User: The target is the pyruvate dehydrogenase E1 component subunit beta from Bacillariophyta.

Target sequence: MMKEAKGAVDLGKCMPLNKAALLNEASQASVDSGKAVTVLTYLHGVKESMVAIESIQEEGFDIDLIELRSLKPLDMETIEKSLSRTHKLVILDESTKTGGVGATISARISEELFDLLDSPVKRLCMDDAPVPYASSMEKAVVKRGSDLIEGVFDICTGKW

Starting minibinder sequence: HMSEKEKKFRQFVKDASILFMNAREKIEKFLELGDKSDEDRRKFVIDLFHHHKHFMRMVERYLQ

Predicted structure:
Amino acid sequence: MMKEAKGAVDLGKCMPLNKAALLNEASQASVDSGKAVTVLTYLHGVKESMVAIESIQEEGFDIDLIELRSLKPLDMETIEKSLSRTHKLVILDESTKTGGVGATISARISEELFDLLDSPVKRLCMDDAPVPYASSMEKAVVKRGSDLIEGVFDICTGKW
Amino acid sequence: HMSEKEKKFRQFVKDASILFMNAREKIEKFLELGDKSDEDRRKFVIDLFHHHKHFMRMVERYLQ
Repeated sequence: MMKEAKGAVDLGKCMPLNKAALLNEASQASVDSGKAVTVLTYLHGVKESMVAIESIQEEGFDIDLIELRSLKPLDMETIEKSLSRTHKLVILDESTKTGGVGATISARISEELFDLLDSPVKRLCMDDAPVPYASSMEKAVVKRGSDLIEGVFDICTGKW
Repeated sequence: HMSEKEKKFRQFVKDASILFMNAREKIEKFLELGDKSDEDRRKFVIDLFHHHKHFMRMVERYLQ
């Protein structure tokens, strides 16, 4: 169950409630070359994304990594600002089935921000298959990080 | 000793080649499907429209 994410009070200033956090900003070089992707995530997806960032950058891509601190309301302003640079959206979703949080976010962005997108929204859902040989949290994190790397490559090269 | 202009052009051609290959693969896979629902057809058309937007943005970046 997701803990209600509200805009936490930042040390030294008061942050708006429900403001999403930009945990990594894609380089201008990646934006200028069409290799920057907006990644939305929450809960365990934060760590999964953070461990993948260096590998993504080594492959010549980059990400605006956005942690959603509130799902209701969704911080569309932060998302729109990022998509105005990247035009590509990946959602690292905790759900394994249709109708989860990521599906709702994807539908809303496809409806409200369609003109900013130059690809379909990519949802990376939890794997329904048994995790072979890996029951530890660390191996699950590595697997999800690899999925993100592949998702970024696919969305940047038209493989959808 | 390839110029920066030539490197940029070769990268554009490479990126376009990959994009069009993936778009063609999408078409071929769709044609191989058996029964297609109205939702399948709609998604296919929208996915191809995204390929078009992707290419338009590639062109815009190149010509900047």

Expert: All structures and binding outcomes here are computational estimates, and none has been measured.

User: What does the binder mutation L19N do?

Expert: It is predicted to impair binding, so the starting design remains the reference. Leu19 only grazes target Thr157 and Gly158, and Asn19 grazes just Thr157. The cost may be indirect, since binder Asp47 and His51 lose backbone hydrogen bonds with target Trp160 and Gly158, respectively.

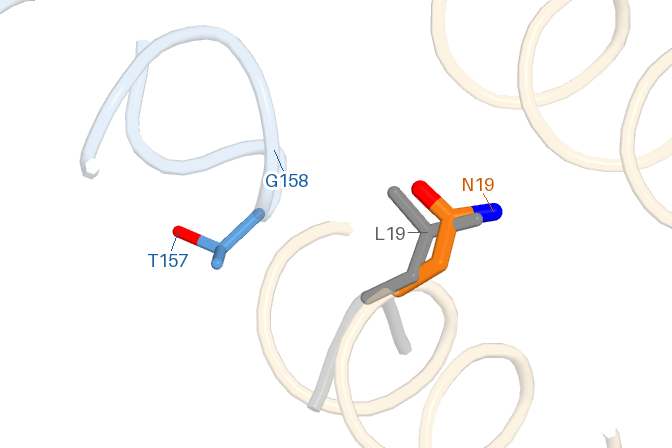
L19N near target Thr157 and Gly158, with the old side chain gray, the new one orange and target residues blue. Only one of the repeated predictions is pictured each time, with dashes for its possible hydrogen bonds; the text goes by what most predictions agree on, which may be fewer bonds.

User: What about R57W with R61L?

Expert: Predicted affinity decreases sharply, and no reliable bound arrangement emerges. In the reference, Arg57 hydrogen-bonds to target His87 and forms a salt bridge with Asp118, while Arg61 rests against target Ser33 and Gly34. Tryptophan cannot supply that charge pairing, a plausible cause, though both arginines change at once.

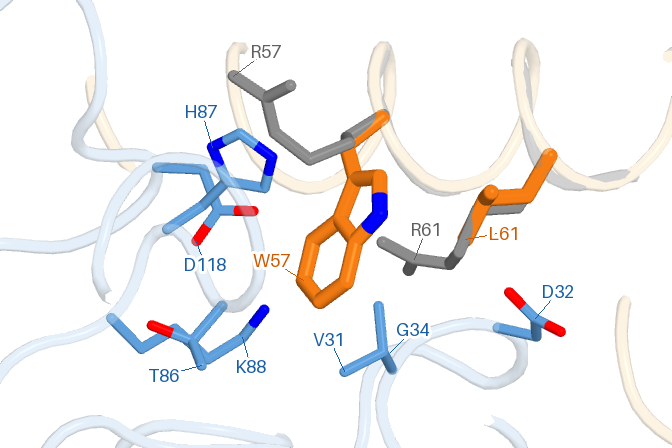
R57W and R61L laid onto the reference pose, near target Gly34, His87 and Asp118.

User: And D38E with H51N?

Expert: This candidate is inferior by the score. Binder position 38 makes no steady contact with either side chain. His51 packs against and hydrogen-bonds to both Gly158 and Trp160 of the target, whereas Asn51 just brushes Trp160, making it the likelier cause.

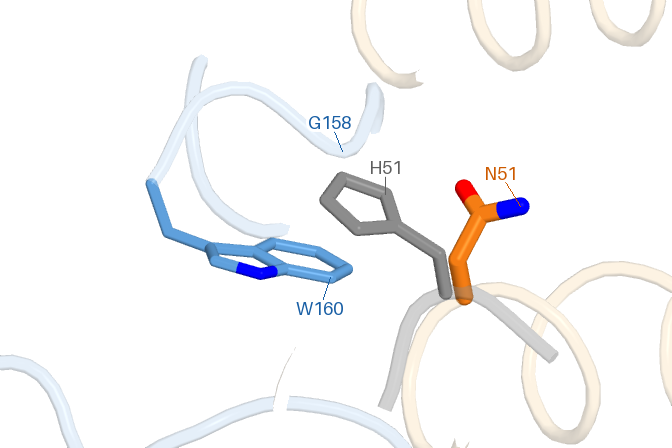
H51N beside target Gly158 and Trp160.

User: How do H51L and K53A fare?

Expert: Together they are predicted to impair binding. Leu51 still lies against target Trp160 but gives up histidine's hydrogen bonds. Ala53 touches target Asp118 but loses lysine's bonds to the Phe114 and Leu117 backbone. Either loss could matter.

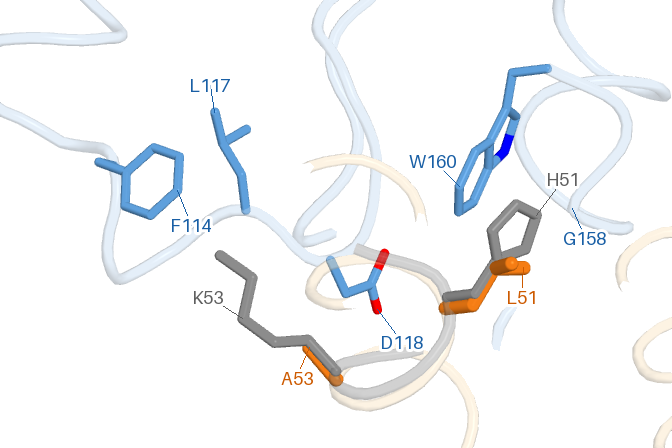
H51L and K53A near target Phe114, Leu117, Gly158 and Trp160.

User: What does H51N do alone?

Expert: Predicted affinity decreases, so this mutation is costly even without D38E. Asn51 hardly reaches target Gly158 and Trp160, and binder Lys26 shifts its backbone hydrogen bond from Trp160 to Gly158. A small amide seems unable to replace the ring's packing.

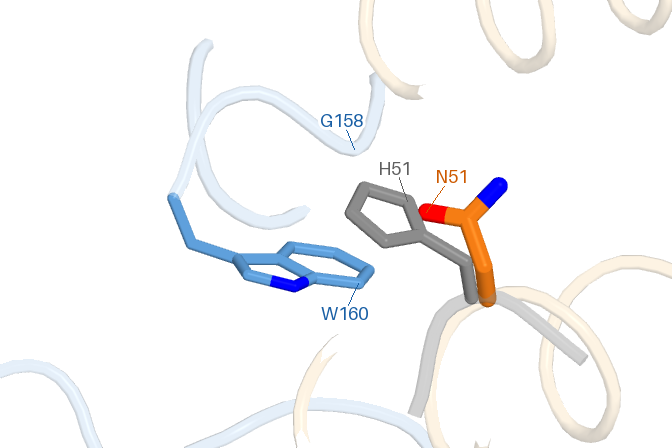
H51N with target Gly158 and Trp160.

User: What happens with D47G and K53L?

Expert: The candidate is far inferior by the score and has no dependable docked structure. The mutations remove the Asp47 side chain beside target Trp160 and the Lys53 amine that bonds to the target backbone at Phe114 and Leu117. Glycine may also loosen the binder's second helix, but these effects cannot be separated.

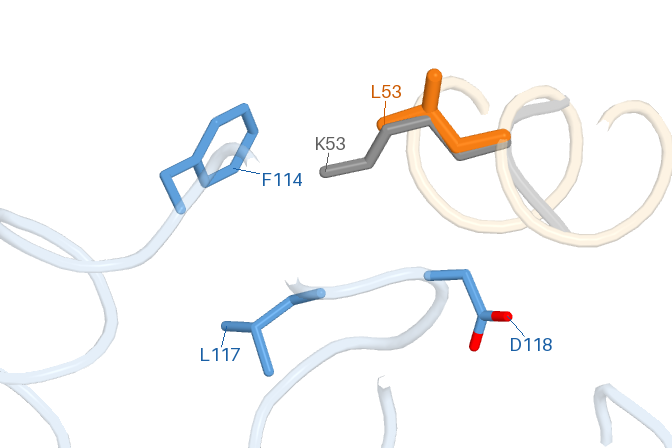
K53L laid onto the reference pose, near target Phe114, Leu117 and Asp118.

User: What about N22V, in the first helix?

Expert: It is predicted to impair binding severely. Val22 keeps asparagine's packing on target Gly158 and Lys159 but loses its hydrogen bond to the Thr157 backbone, and binder Lys26 comes away from target Trp160. A branched, nonpolar side chain may sit poorly against this loop, though the contacts do not fully explain so large a drop.

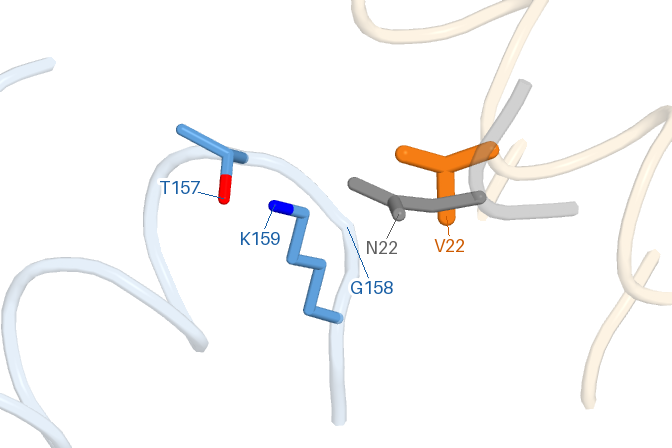
N22V beside target Thr157, Gly158 and Lys159.

User: And N22V combined with H51T?

Expert: Again, predicted affinity decreases steeply. Val22 now touches only target Lys159, and Thr51 scarcely meets Trp160, so both hydrogen bonds and packing on the target's tail are lost. N22V alone already carries a large penalty, which obscures threonine's share.

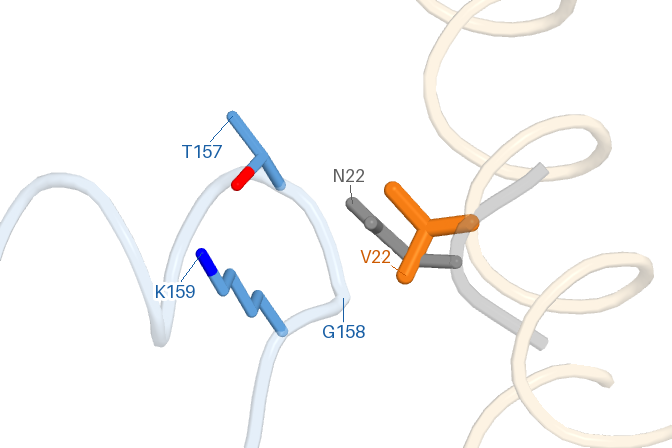
N22V with target Thr157, Gly158 and Lys159.

User: How does N22Q with R57Q compare?

Expert: It is much inferior by the score, with no credible placement on the target. Gln22 lengthens the amide that bonded to target Thr157, and Gln57 removes the charge paired with target Asp118. Both candidates lacking Arg57 fare very poorly, which suggests it matters, although each carries another mutation.

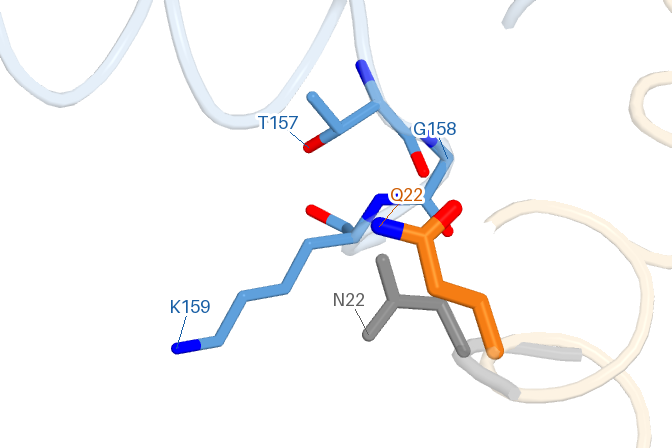
N22Q laid onto the reference pose, near target Thr157, Gly158 and Lys159.

User: What do N22M and H50V do?

Expert: The pair is predicted to impair binding greatly. Val50 keeps histidine's target neighbors: Phe114, Asp118, Ser119, Pro120 and Trp160. Met22 retains only target Lys159, and binder Ile18 and Asp47 lose their contacts. That points toward position 22 without clearing the smaller valine.

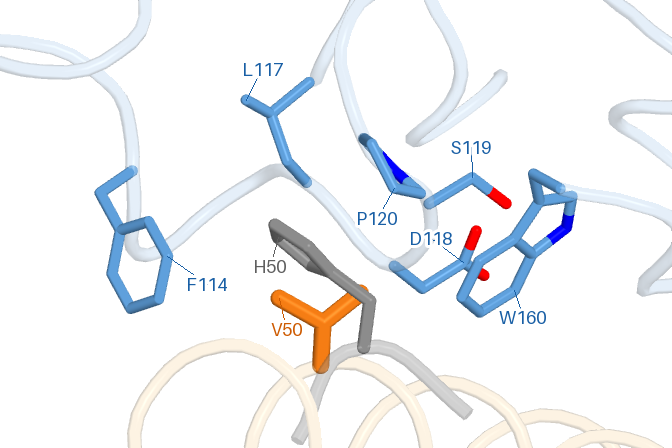
H50V among target Phe114, Asp118, Ser119, Pro120 and Trp160.

User: What about H50F?

Expert: Predicted affinity increases, and this candidate becomes the reference. Phe50 keeps all of histidine's packing partners and adds target Leu117. A larger, nonpolar ring probably suits a pocket lined by target Phe114, Pro120 and Trp160. Binder Asp15 also gains a salt bridge with target Lys35.

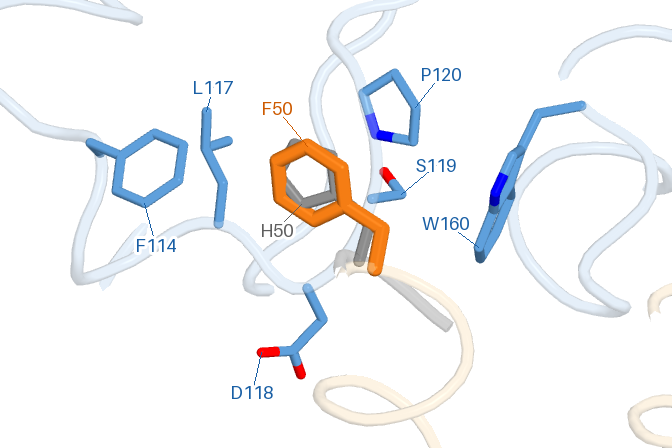
H50F among target Phe114, Leu117, Pro120 and Trp160.

User: And F50M with K53A?

Expert: The candidate is about level by the score, so Phe50 and Lys53 stay. Met50 reaches the same target residues as phenylalanine, suggesting that nonpolar bulk can serve without a ring. Ala53 drops lysine's bonds to the target backbone, while binder His54 gains bonds to target Asp118 and Ser119, perhaps compensating.

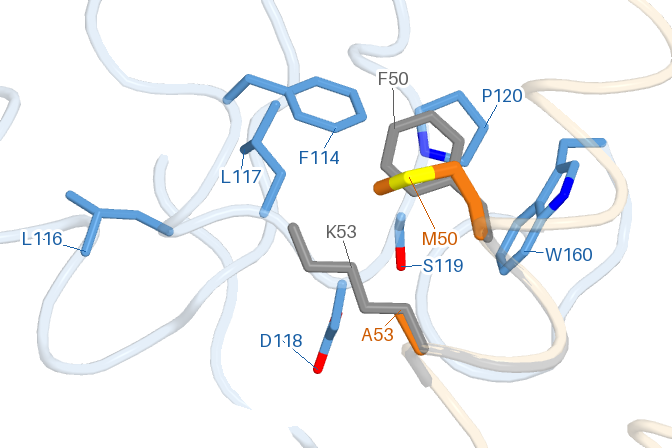
F50M and K53A near target Phe114, Leu117, Asp118, Pro120 and Trp160.

User: What does N22H do?

Expert: Predicted affinity is essentially unchanged, and the reference stands. His22 loses the hydrogen bond to target Thr157 but packs along Thr157, Gly158 and Lys159. That bond therefore looks dispensable, and the contrast with valine may reflect histidine's flat, polar shape.

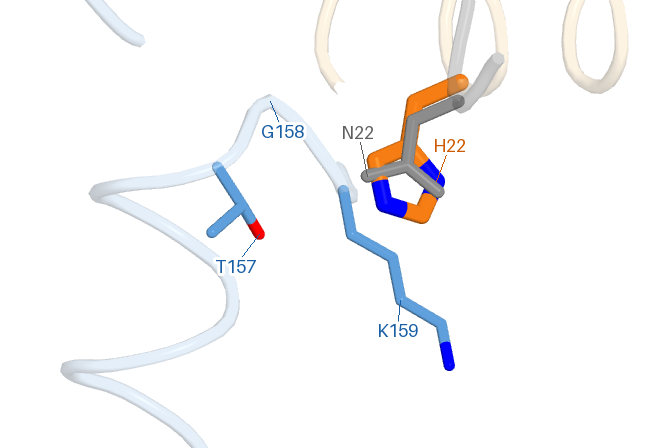
N22H beside target Thr157, Gly158 and Lys159.

User: How about K26L with R61L?

Expert: They are predicted to leave binding much the same and are not kept. Leu26 loses lysine's hydrogen bond to the target Trp160 backbone. Leu61 trades target Gly34 for Asp32 and removes a positive charge near target Lys88. The effects may be small or may cancel; either way, R57W looks the likelier problem in the earlier pairing with R61L.

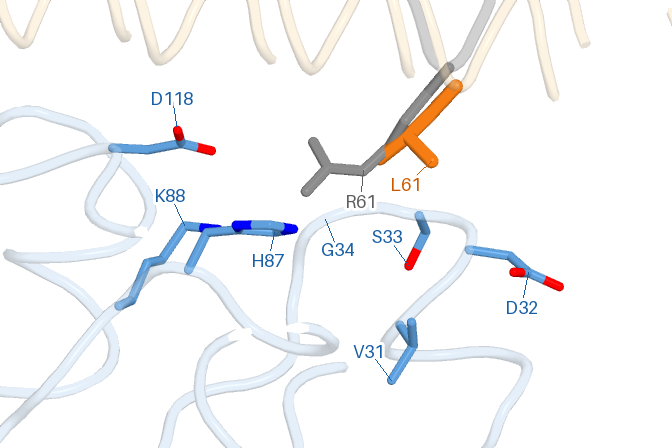
R61L near target Asp32, Gly34 and Lys88.

User: What happens with D47Y and H51R?

Expert: Predicted affinity decreases. Tyr47 packs on target Pro120 and Trp160 but lacks the backbone hydrogen bond Asp47 makes. Arg51 bonds to the target backbone at Gly158 and Trp160 yet no longer packs on Gly158. Binder Lys26 and His54 also lose interactions with Trp160, so the bulkier pair may crowd it.

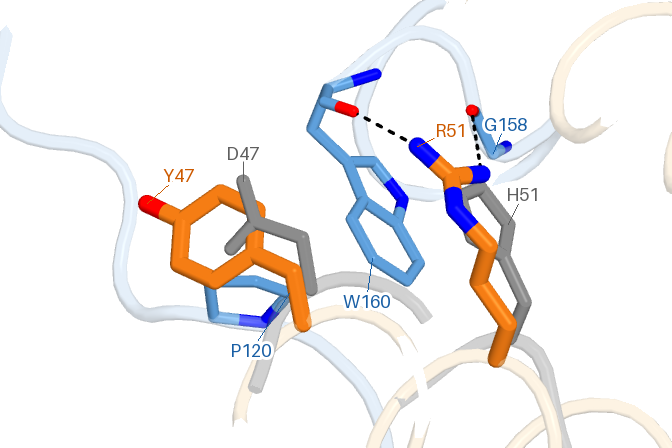
D47Y and H51R near target Pro120, Gly158 and Trp160.

User: And N22H with D47E?

Expert: This candidate is comparable by the score and is not adopted. Glu47 preserves aspartate's contacts with target Trp160, as suits a conservative swap. His22 again packs on target Gly158 and Lys159 without bonding to Thr157.

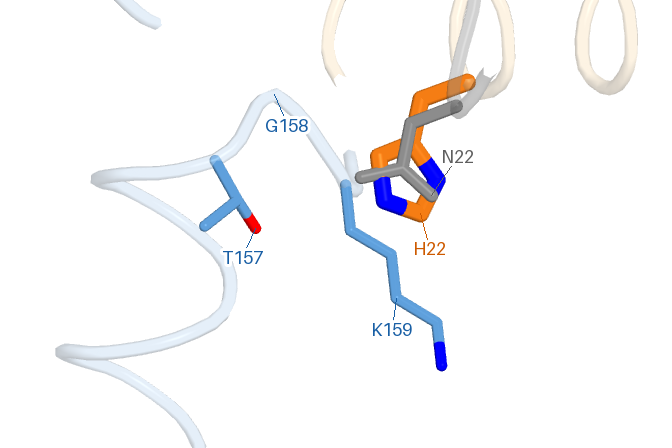
N22H with target Thr157, Gly158 and Lys159.

User: What does R61F do?

Expert: It is predicted to impair binding. Phe61 keeps the contact with target Gly34, adds Asp32 and removes the like charge near Lys88, so the contacts do not explain the decline. A bulky aromatic may simply fit this polar edge poorly.

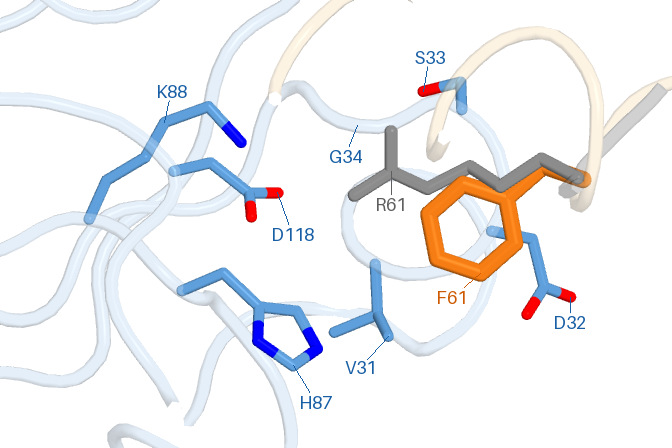
R61F near target Asp32, Gly34 and Lys88.

User: What about D15E with F49Y?

Expert: Predicted affinity holds roughly steady, leaving the reference in place. Glu15 loses the salt bridge with target Lys35, while Tyr49 packs on target Phe114 as phenylalanine does. The bridge apparently contributes little.

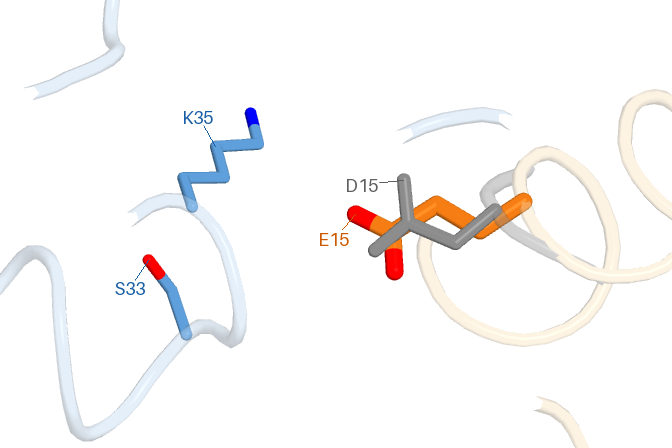
D15E near target Ser33 and Lys35.

User: How do N22H and H51Y fare together?

Expert: The candidate is superior by the score and becomes the reference. His22 packs on target Gly158 and Lys159 but gives up asparagine's bond to Thr157. Tyr51 preserves histidine's hydrogen bond to the target Gly158 backbone and lays a larger ring against Gly158 and Trp160. Binder His54 gains bonds to target Asp118 and Ser119, although Asp47 loses its bond to Trp160. Since N22H alone makes little difference, tyrosine probably drives the gain, but it is not tested separately.

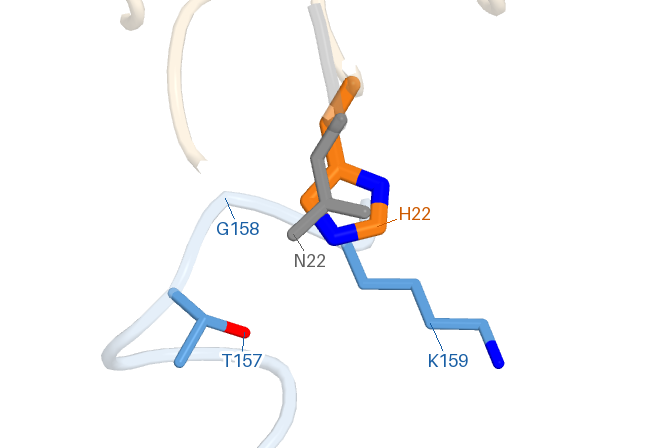
N22H against target Thr157, Gly158 and Lys159.

User: Which design is best overall, and what does this target want?

Expert: The best carries H50F, N22H and H51Y. It is superior to the start by the score, and its interface is predicted with confidence.

Final sequence: HMSEKEKKFRQFVKDASILFMHAREKIEKFLELGDKSDEDRRKFVIDLFFYHKHFMRMVERYLQ

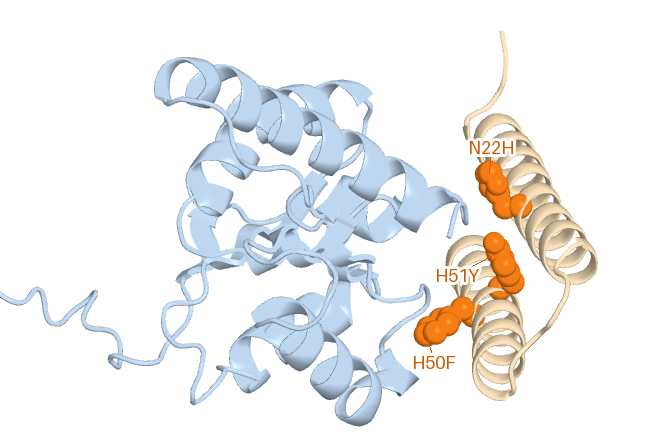
The final complex, with the target pale blue, the binder pale orange and side chains that differ from the start as orange spheres.

The predictions favor an interface carried mainly by the binder's second helix. Position 50 suits a large nonpolar side chain, phenylalanine or possibly methionine, between target Phe114, Pro120 and Trp160. Position 51 suits a ring that can also hydrogen-bond, tyrosine or histidine, against target Gly158 and Trp160. Binder Arg57, paired with target Asp118, appears worth keeping, as does His54, which bonds to target Cys156, Asp118 and Ser119 but is never varied. In the first helix, position 22 accepts asparagine or histidine against the target's tail. Binder positions 15, 26, 49 and 53 seem more forgiving.

The predictions disfavor asparagine at binder positions 19 and 51, valine at 22 and phenylalanine at 61. Replacing Arg57, or putting glycine or tyrosine at 47, also looks risky, though that evidence comes only from paired mutations.